# A minibinder against a fish RNA helicase

The starting design is a 63-residue minibinder that lays two helices and a pair of strands against an RNA helicase from Percomorphaceae, possibly just one domain of that protein. All structures and effects described here come from a structural model: they are plausible predictions, unverified by experiment.

Target sequence: SPCDSFSFHPLARWYQTSSFAIVTVKLRNPENQRCDFYPDRVVYSGRADGRTYRADLQLHGDVVADRCCWEMKSNEPVLRLVKQQPGHWERLLRSKNIFVSYDTDHIEEDEDGTPNGPCFVEDLGKDNWYVNLESGSESD

Starting binder sequence: QAQARRRVFLRYDDYGNPLYDNPTEEELLRANAYYYRQQGDREMYRAFLRRYRAARRRRLAQQ

Here is the predicted structure of the unmutated complex.
């Protein structure tokens, strides 16, 4: 906005298949969105709840930028990153980012969208130990 | 919202502050201030820090 030059970093959750990294930006019904894909990073921006958000996600692995895309699912933007080399990513980003965590609630799918592997919630996160859904105590 | 959403703890930042998946405005401002400090972006750091302090003052004044 002309009055505010700063941007918030949104929360994001991700999961992967052998060919894709799927990133959900936790903004509900954002507007004025833009998503630019590069071989080694993705830049998302949008407005939600009266705030401007921007995420410059510097990726752990390379992607095929012109085959990456994004779409709205359940009123949240979802980025589909096409891995340049299929396989397992130990992390999404090159360096620590407290806003990004692994989505342990998602069912993994293979390249054509066919579900693979177990569908048990407790079995999630086996391939990625960066952020587990460990319920900590809430302190006042 | 008409119903409070459950807040899921994600992690602590480097200063021991908790981060939740449904953060309050004050928590979000604080987290972004530390993020931009880590990135070396002093302009953004100062902008978020100033807003964080204002939000904190408003919250404390309402108690």
């Amino acid at each position: 906005s002309p009055c505010d030059s700063f941007s918030f970093h949104p929360l994001a959750r991700w999961y992967q298949t052998s060919s894709f990294a799927i990133v959900t930006v936790k903004l509900r019904n954002p507007e004025n969105q833009r998503c630019d894909f590069y071989p080694d990073r993705v830049v998302y921006s949008g407005r939600a709840d009266g705030r401007t958000y921007r995420a410059d996600l510097q990726l752990h692995g390379d992607v095929v930028a012109d085959r990456c895309c994004w779409e709205m699912k359940s009123n949240e933007p979802v980025l589909r990153l096409v891995k340049q080399q299929p396989g397992h990513w130990e992390r999404l980003l090159r360096s620590k980012n407290i806003f990004v965590s692994y989505d342990t609630d998602h069912i993994e799918e293979d390249e054509d969208g066919t579900p693979n592997g177990p569908c048990f919630v407790e079995d999630l996160g086996k391939d990625n130990w960066y952020v587990n859904l460990e319920s900590g105590s809430e302190s006042d | 919202q008409a119903q409070a959403r459950r807040r899921v703890f994600l992690r602590y930042d480097d200063y021991g502050n908790p981060l939740y998946d449904n953060p309050t405005e004050e928590e979000l401002l604080r987290a972004n201030a530390y993020y931009y400090r880590q990135q070396g972006d002093r302009e953004m750091y100062r902008a978020f820090l100033r807003r964080y302090r204002a939000a904190r003052r408003r919250r404390l004044a309402q108690q």

The binder's first helix rests on the target's Phe8, His9 and Phe99, its second helix covers target Phe6, and its strands reach target Ile98 and Val100. Each candidate makes one edit to the incumbent, the best design so far.

## The first helix and a nearby loop

What happens when binder Asn32, in the first helix, goes to Val? The modelled interaction gets weaker. Asn32 lies against target Phe8 and Phe99 and hydrogen-bonds to the backbone of His9. Valine's side chain cannot make that bond, which may be why the candidate has no reliable placement.

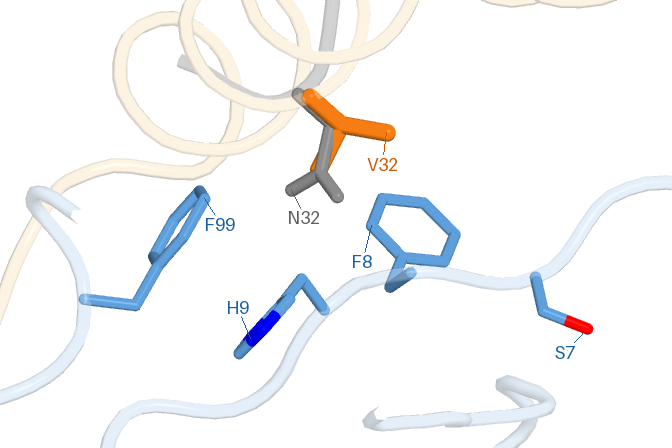
Asn32 to Val near target Phe8, His9 and Phe99, with the old side chain gray, the new one orange and target residues blue. The close-ups each come from a single predicted structure, whose polar contacts are dashed; the text goes by what most predictions agree on, which may be fewer bonds.

Does editing binder Asp21 to Glu, in a loop, make a difference? Predicted binding stays about level. Aspartate only grazes target Leu11, while the longer glutamate forms a salt bridge with target Lys26 as the binder shifts. An exposed charge pair may do little more than replace interactions with water.

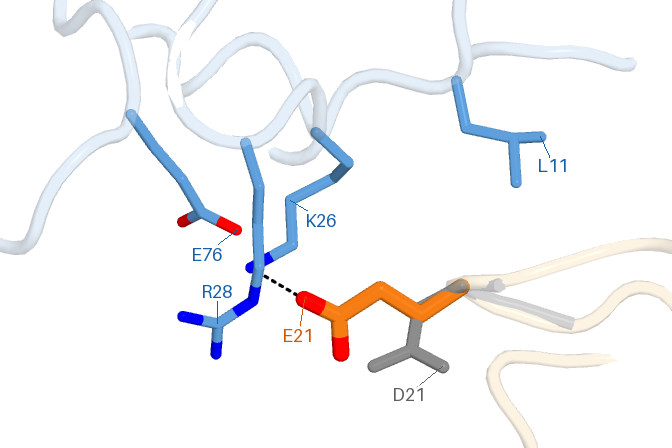
Asp21 to Glu, with target Leu11, Lys26 and Arg28.

How does binder Leu28 to Asn fare in the first helix? The predicted effect is neutral. Leucine contacts target Phe8 and Arg51; asparagine keeps Phe8 and hydrogen-bonds to target Tyr53, perhaps making up for the lost nonpolar surface.

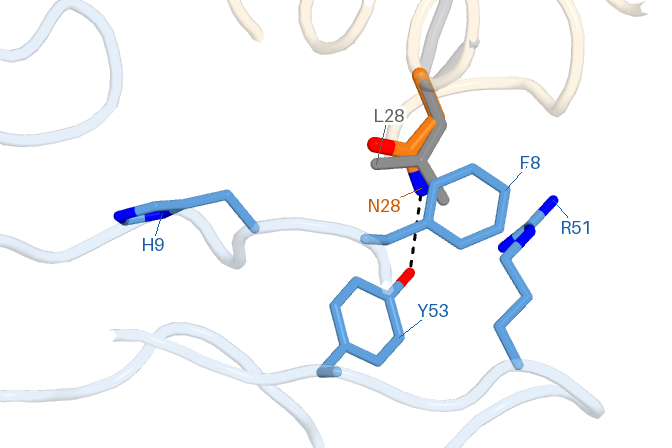
Leu28 to Asn among target Phe8, Arg51 and Tyr53.

## The second helix and the first strand

What follows from editing binder Phe48 to Met in the second helix? The edit is predicted to destabilize the complex. The phenyl ring nestles against target Phe6, Ser7 and Phe8, and with flexible methionine the model finds no dependable binding arrangement.

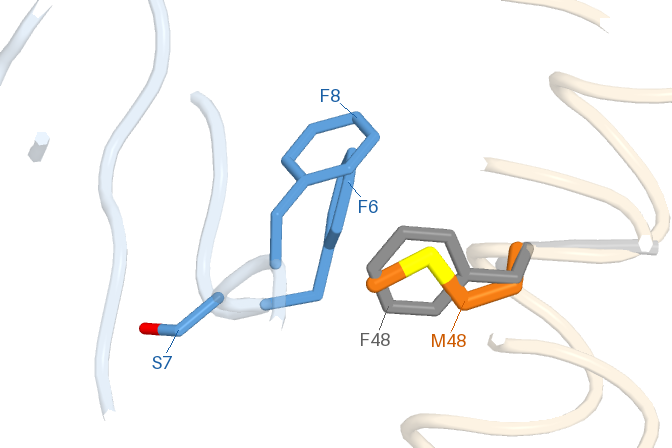
Phe48 to Met beside target Phe6, Ser7 and Phe8.

And binder Arg11 to Thr, in the first strand? This is predicted to strengthen binding, and the candidate becomes the incumbent. Arginine's hydrogen bond to the backbone of target Val100 disappears, and threonine just brushes target Ile98 and Ser101. Elsewhere, binder Asp21 meets target Lys26. Threonine branches at its beta carbon, a shape that suits strands, so the gain may come from steadying the binder.

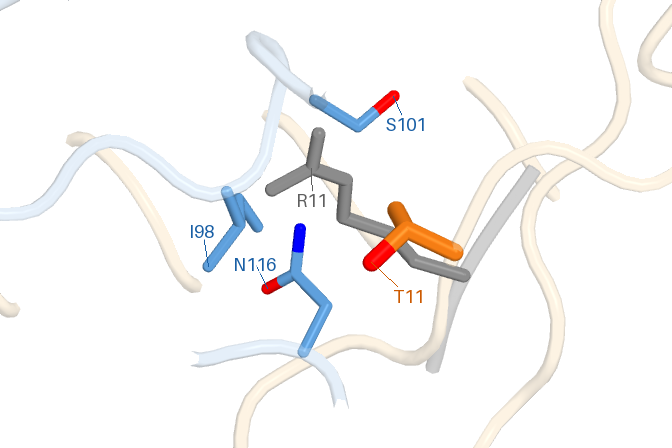
Arg11 to Thr near target Ile98 and Ser101.

## Along the two helices

What does binder Leu28 to Val do? The modelled interaction gets much weaker. In the incumbent, leucine touches target Phe8, Arg51 and Tyr53; with valine, the binder's position becomes uncertain. Since asparagine was tolerated, reach and shape probably matter more than hydrophobicity. Valine is shorter than either, and its beta branch suits helices poorly.

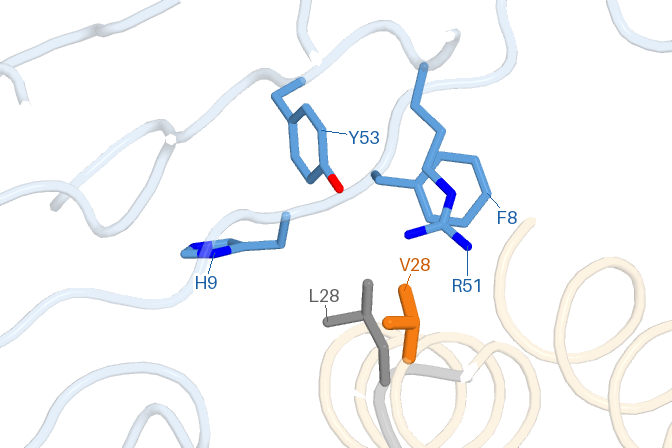
Leu28 to Val among target Phe8, Arg51 and Tyr53.

How does the model treat binder Phe48 to Tyr? It predicts a strongly negative effect. Phenylalanine sits against target Phe6 and Phe8, whereas the tyrosine candidate cannot be placed with confidence. The added hydroxyl may lack room or a polar partner.

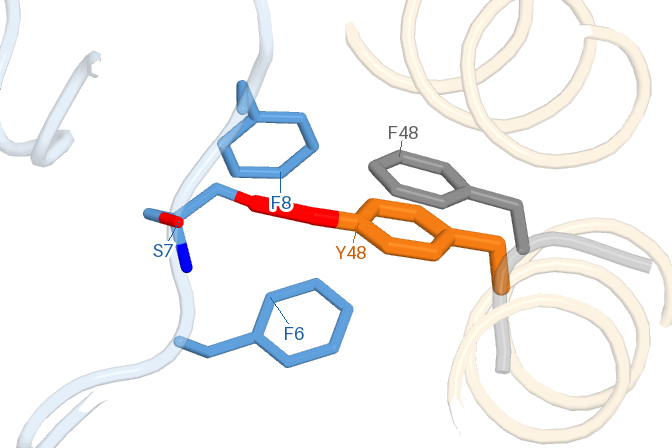
Phe48 to Tyr beside target Phe6 and Phe8.

What comes of binder Arg37 to Leu, in the first helix? The edit is predicted to weaken binding. Neither side chain holds a lasting contact with the target. The binder shifts and its Thr11 settles against target Ser101, but the contacts do not explain the loss.

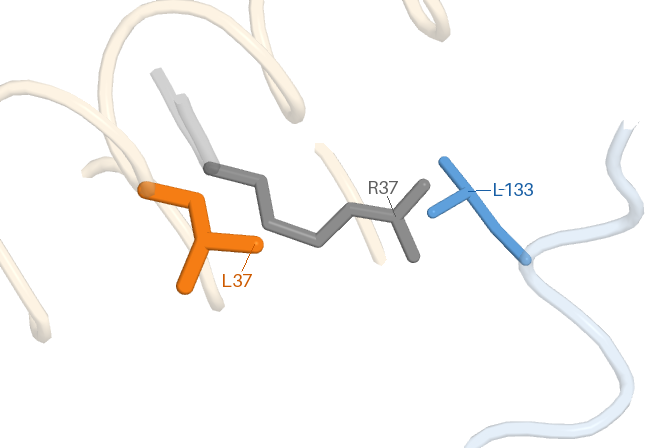
Arg37 to Leu, with target Leu133.

Does binder Arg53 to Trp, in the second helix, change the picture? Predicted stability hardly moves. Arginine skims target Leu133, Glu134 and Glu138, while tryptophan leans on Glu138. This polar end of the target chain probably offers a large ring little to grip.

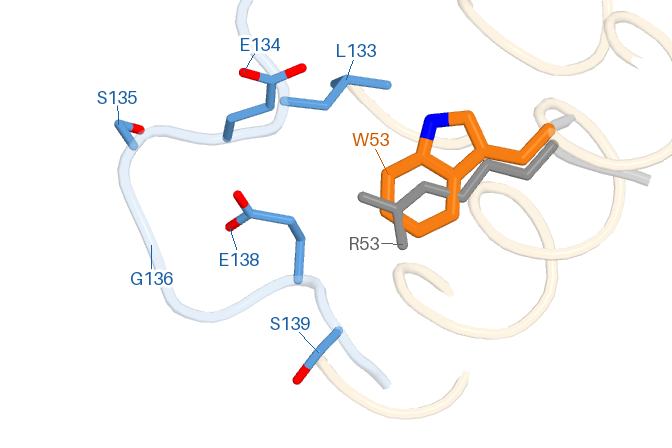
Arg53 to Trp near target Leu133, Glu134 and Glu138.

What about binder Phe48 to Leu? The modelled interaction gets weaker. Leucine keeps target Phe6 but loses Phe8, and as the binder moves, its Arg51 also leaves Phe6. The smaller side chain seems unable to span both rings.

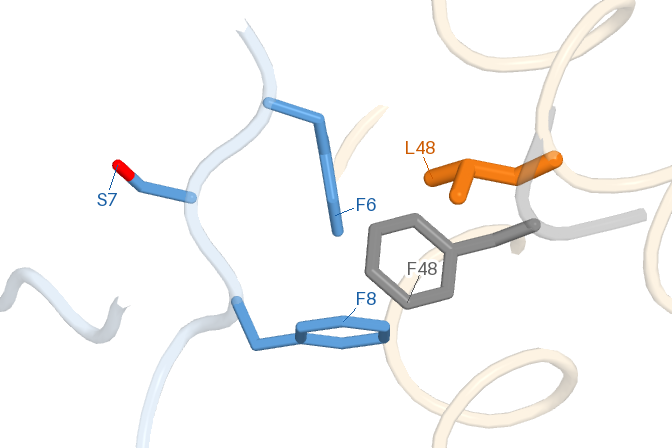
Phe48 to Leu beside target Phe6 and Phe8.

## The second strand and the second helix

What is the effect of binder Asn17 to Phe, in the second strand? The complex is predicted to be about as stable as before. Asparagine hardly reaches target Tyr130, while phenylalanine rests on Tyr130 and Val131, with the binder repositioned. Extra contact evidently need not bring a predicted gain.

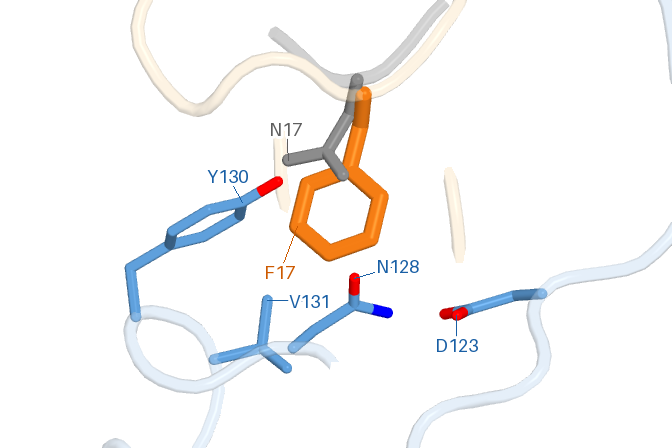
Asn17 to Phe near target Tyr130 and Val131.

How does binder Phe48 to Met behave now that Thr11 is present? It is predicted to destabilize the complex severely. This time methionine touches target Phe6 and Phe8, just as phenylalanine does, so the partners alone do not explain the drop. Together with the leucine and tyrosine candidates, it suggests a site fitted to a flat, wholly nonpolar ring.

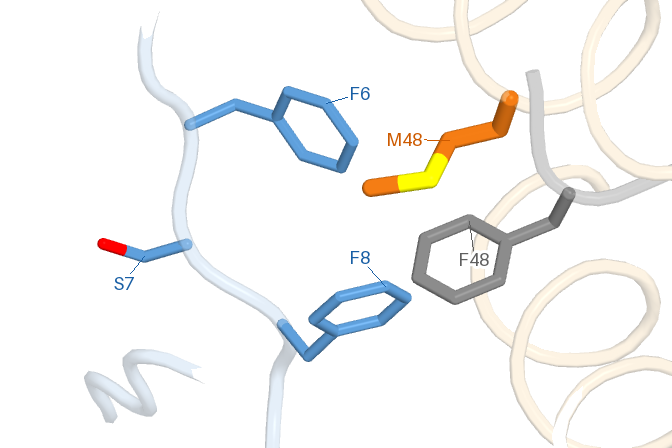
Phe48 to Met, with target Phe6, Ser7 and Phe8.

Does binder Tyr20 to Glu, in the second strand, matter? The predicted effect is negligible. Tyrosine only grazes target Leu11, and glutamate has no persistent partner. The binder shifts, gaining contact with target Ile98 and losing it with Arg13 and Lys26, in what appears to be an even trade.

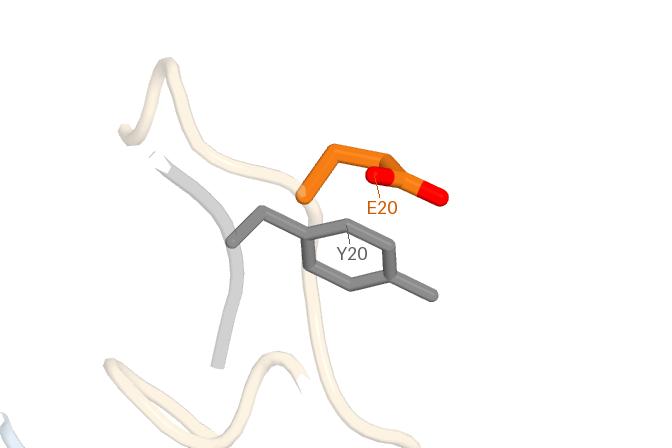
Tyr20 to Glu, with no target residue close enough to draw.

What happens with binder Met44 to Ala, in the second helix? The edit is predicted to stabilize the complex, so Ala44 joins Thr11 in the incumbent. Both side chains touch target Phe6, and the smaller, helix-friendly alanine may let that ring settle more comfortably. Binder Arg5 also moves away from the like charge of target Arg28, while binder Asp21 and Arg51 lose touch with target Lys26 and Phe6, respectively.

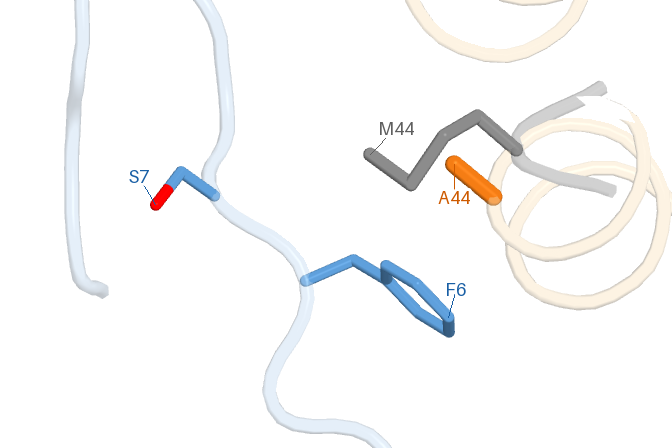
Met44 to Ala beside target Phe6 and Ser7.

## Around the target's Phe6, Lys96 and Phe99

How does binder Asp14 to Glu, in a loop, turn out? Modelled binding is essentially unchanged. Aspartate forms a salt bridge with target Lys96, which glutamate scarcely touches despite having the same charge. The bridge therefore seems dispensable.

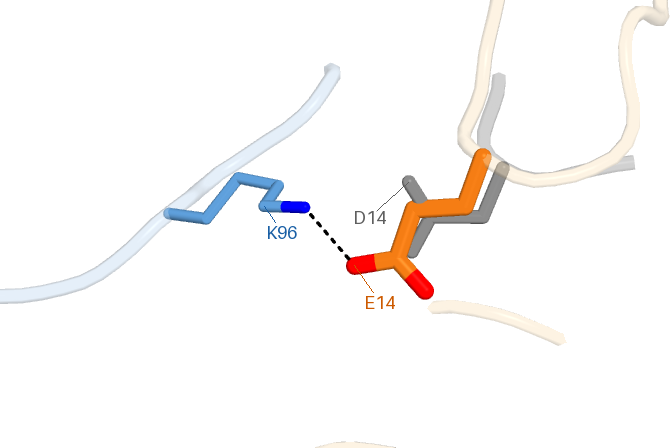
Asp14 to Glu near target Lys96.

And binder Arg51 to Ala, in the second helix? The modelled interaction holds steady. Arginine lies against target Phe8, whereas alanine only brushes target Ser1 and Cys3. Binder Ala47 and Phe48 now meet Cys3, possibly compensating.

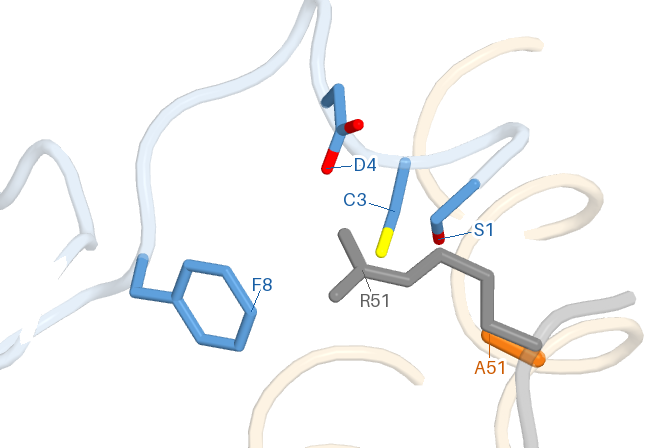
Arg51 to Ala near target Ser1, Cys3 and Phe8.

What does binder Tyr35 to Val do in the first helix? It is predicted to weaken binding sharply. Tyrosine's ring lies against target His9 and Phe99, and with valine no convincing complex emerges. Valine probably cannot cover the same surface and may also unsettle the helix.

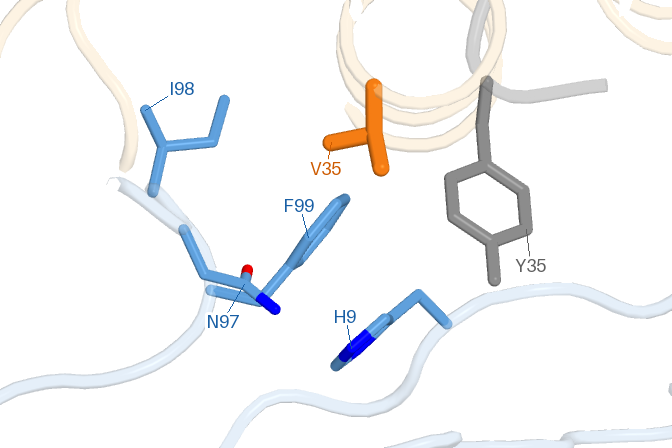
Tyr35 to Val beside target His9 and Phe99.

Does binder Ala44 to Ser alter anything? Predicted binding stays much the same, and alanine remains. Serine still touches target Phe6, though the binder shifts. Taken with the methionine comparison, this suggests that small size matters more here than polarity.

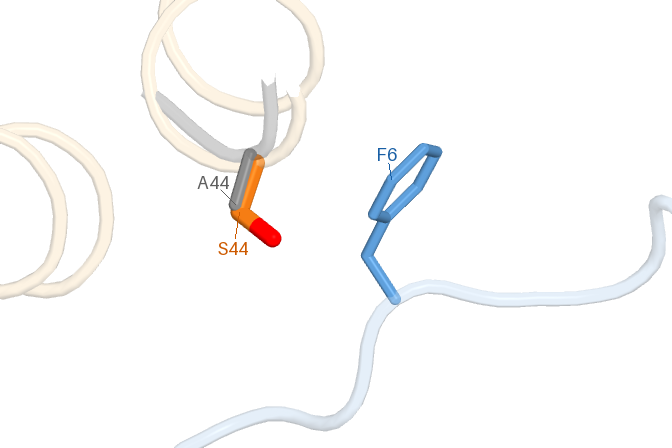
Ala44 to Ser beside target Phe6.

What results from binder Gln38 to Arg, in the first helix? The predicted effect is positive, and this candidate becomes the incumbent. Glutamine has no regular target contact, while arginine lies against target Lys96 as the binder shifts. That brings two positive charges together, so this pairing's electrostatics do not explain the gain. Packing between the long side chains, or the adjusted position, may outweigh the repulsion.

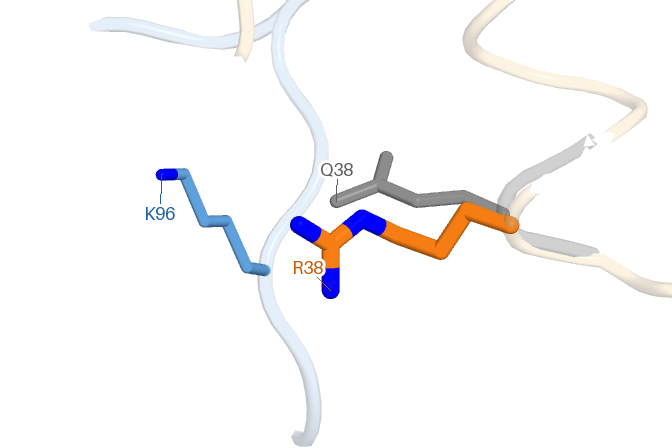
Gln38 to Arg near target Lys96.

## The whole interface

The best design overall carries Arg11 to Thr, Met44 to Ala and Gln38 to Arg. It is predicted to bind much more strongly than the starting design, and the model places it with confidence.

Final binder sequence: QAQARRRVFLTYDDYGNPLYDNPTEEELLRANAYYYRRQGDREAYRAFLRRYRAARRRRLAQQ

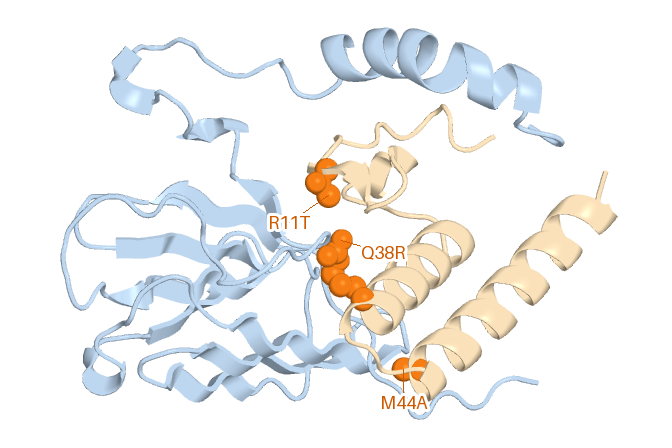
The final complex, with the target pale blue, the binder pale orange and side chains that differ from the start as orange spheres.

The predictions favor a binder that covers the target's aromatic loop residues Phe6, Phe8, His9 and Phe99. Three binder positions appear to carry this interface: phenylalanine at 48 spanning target Phe6 and Phe8, tyrosine at 35 against target His9 and Phe99, and asparagine at 32 bonding to the target's His9 backbone. Binder position 28 needs the reach of leucine or asparagine, and position 44 does best with a small residue such as alanine or serine. Around this core, the model prefers threonine at binder position 11 and arginine at 37 and 38.

The predictions argue against valine at binder positions 28, 32 and 35, leucine at 37, and methionine, leucine or tyrosine at 48. Added salt bridges and aromatic contacts at the rim bring little in these candidates, so preserving the fit around the target's rings comes first.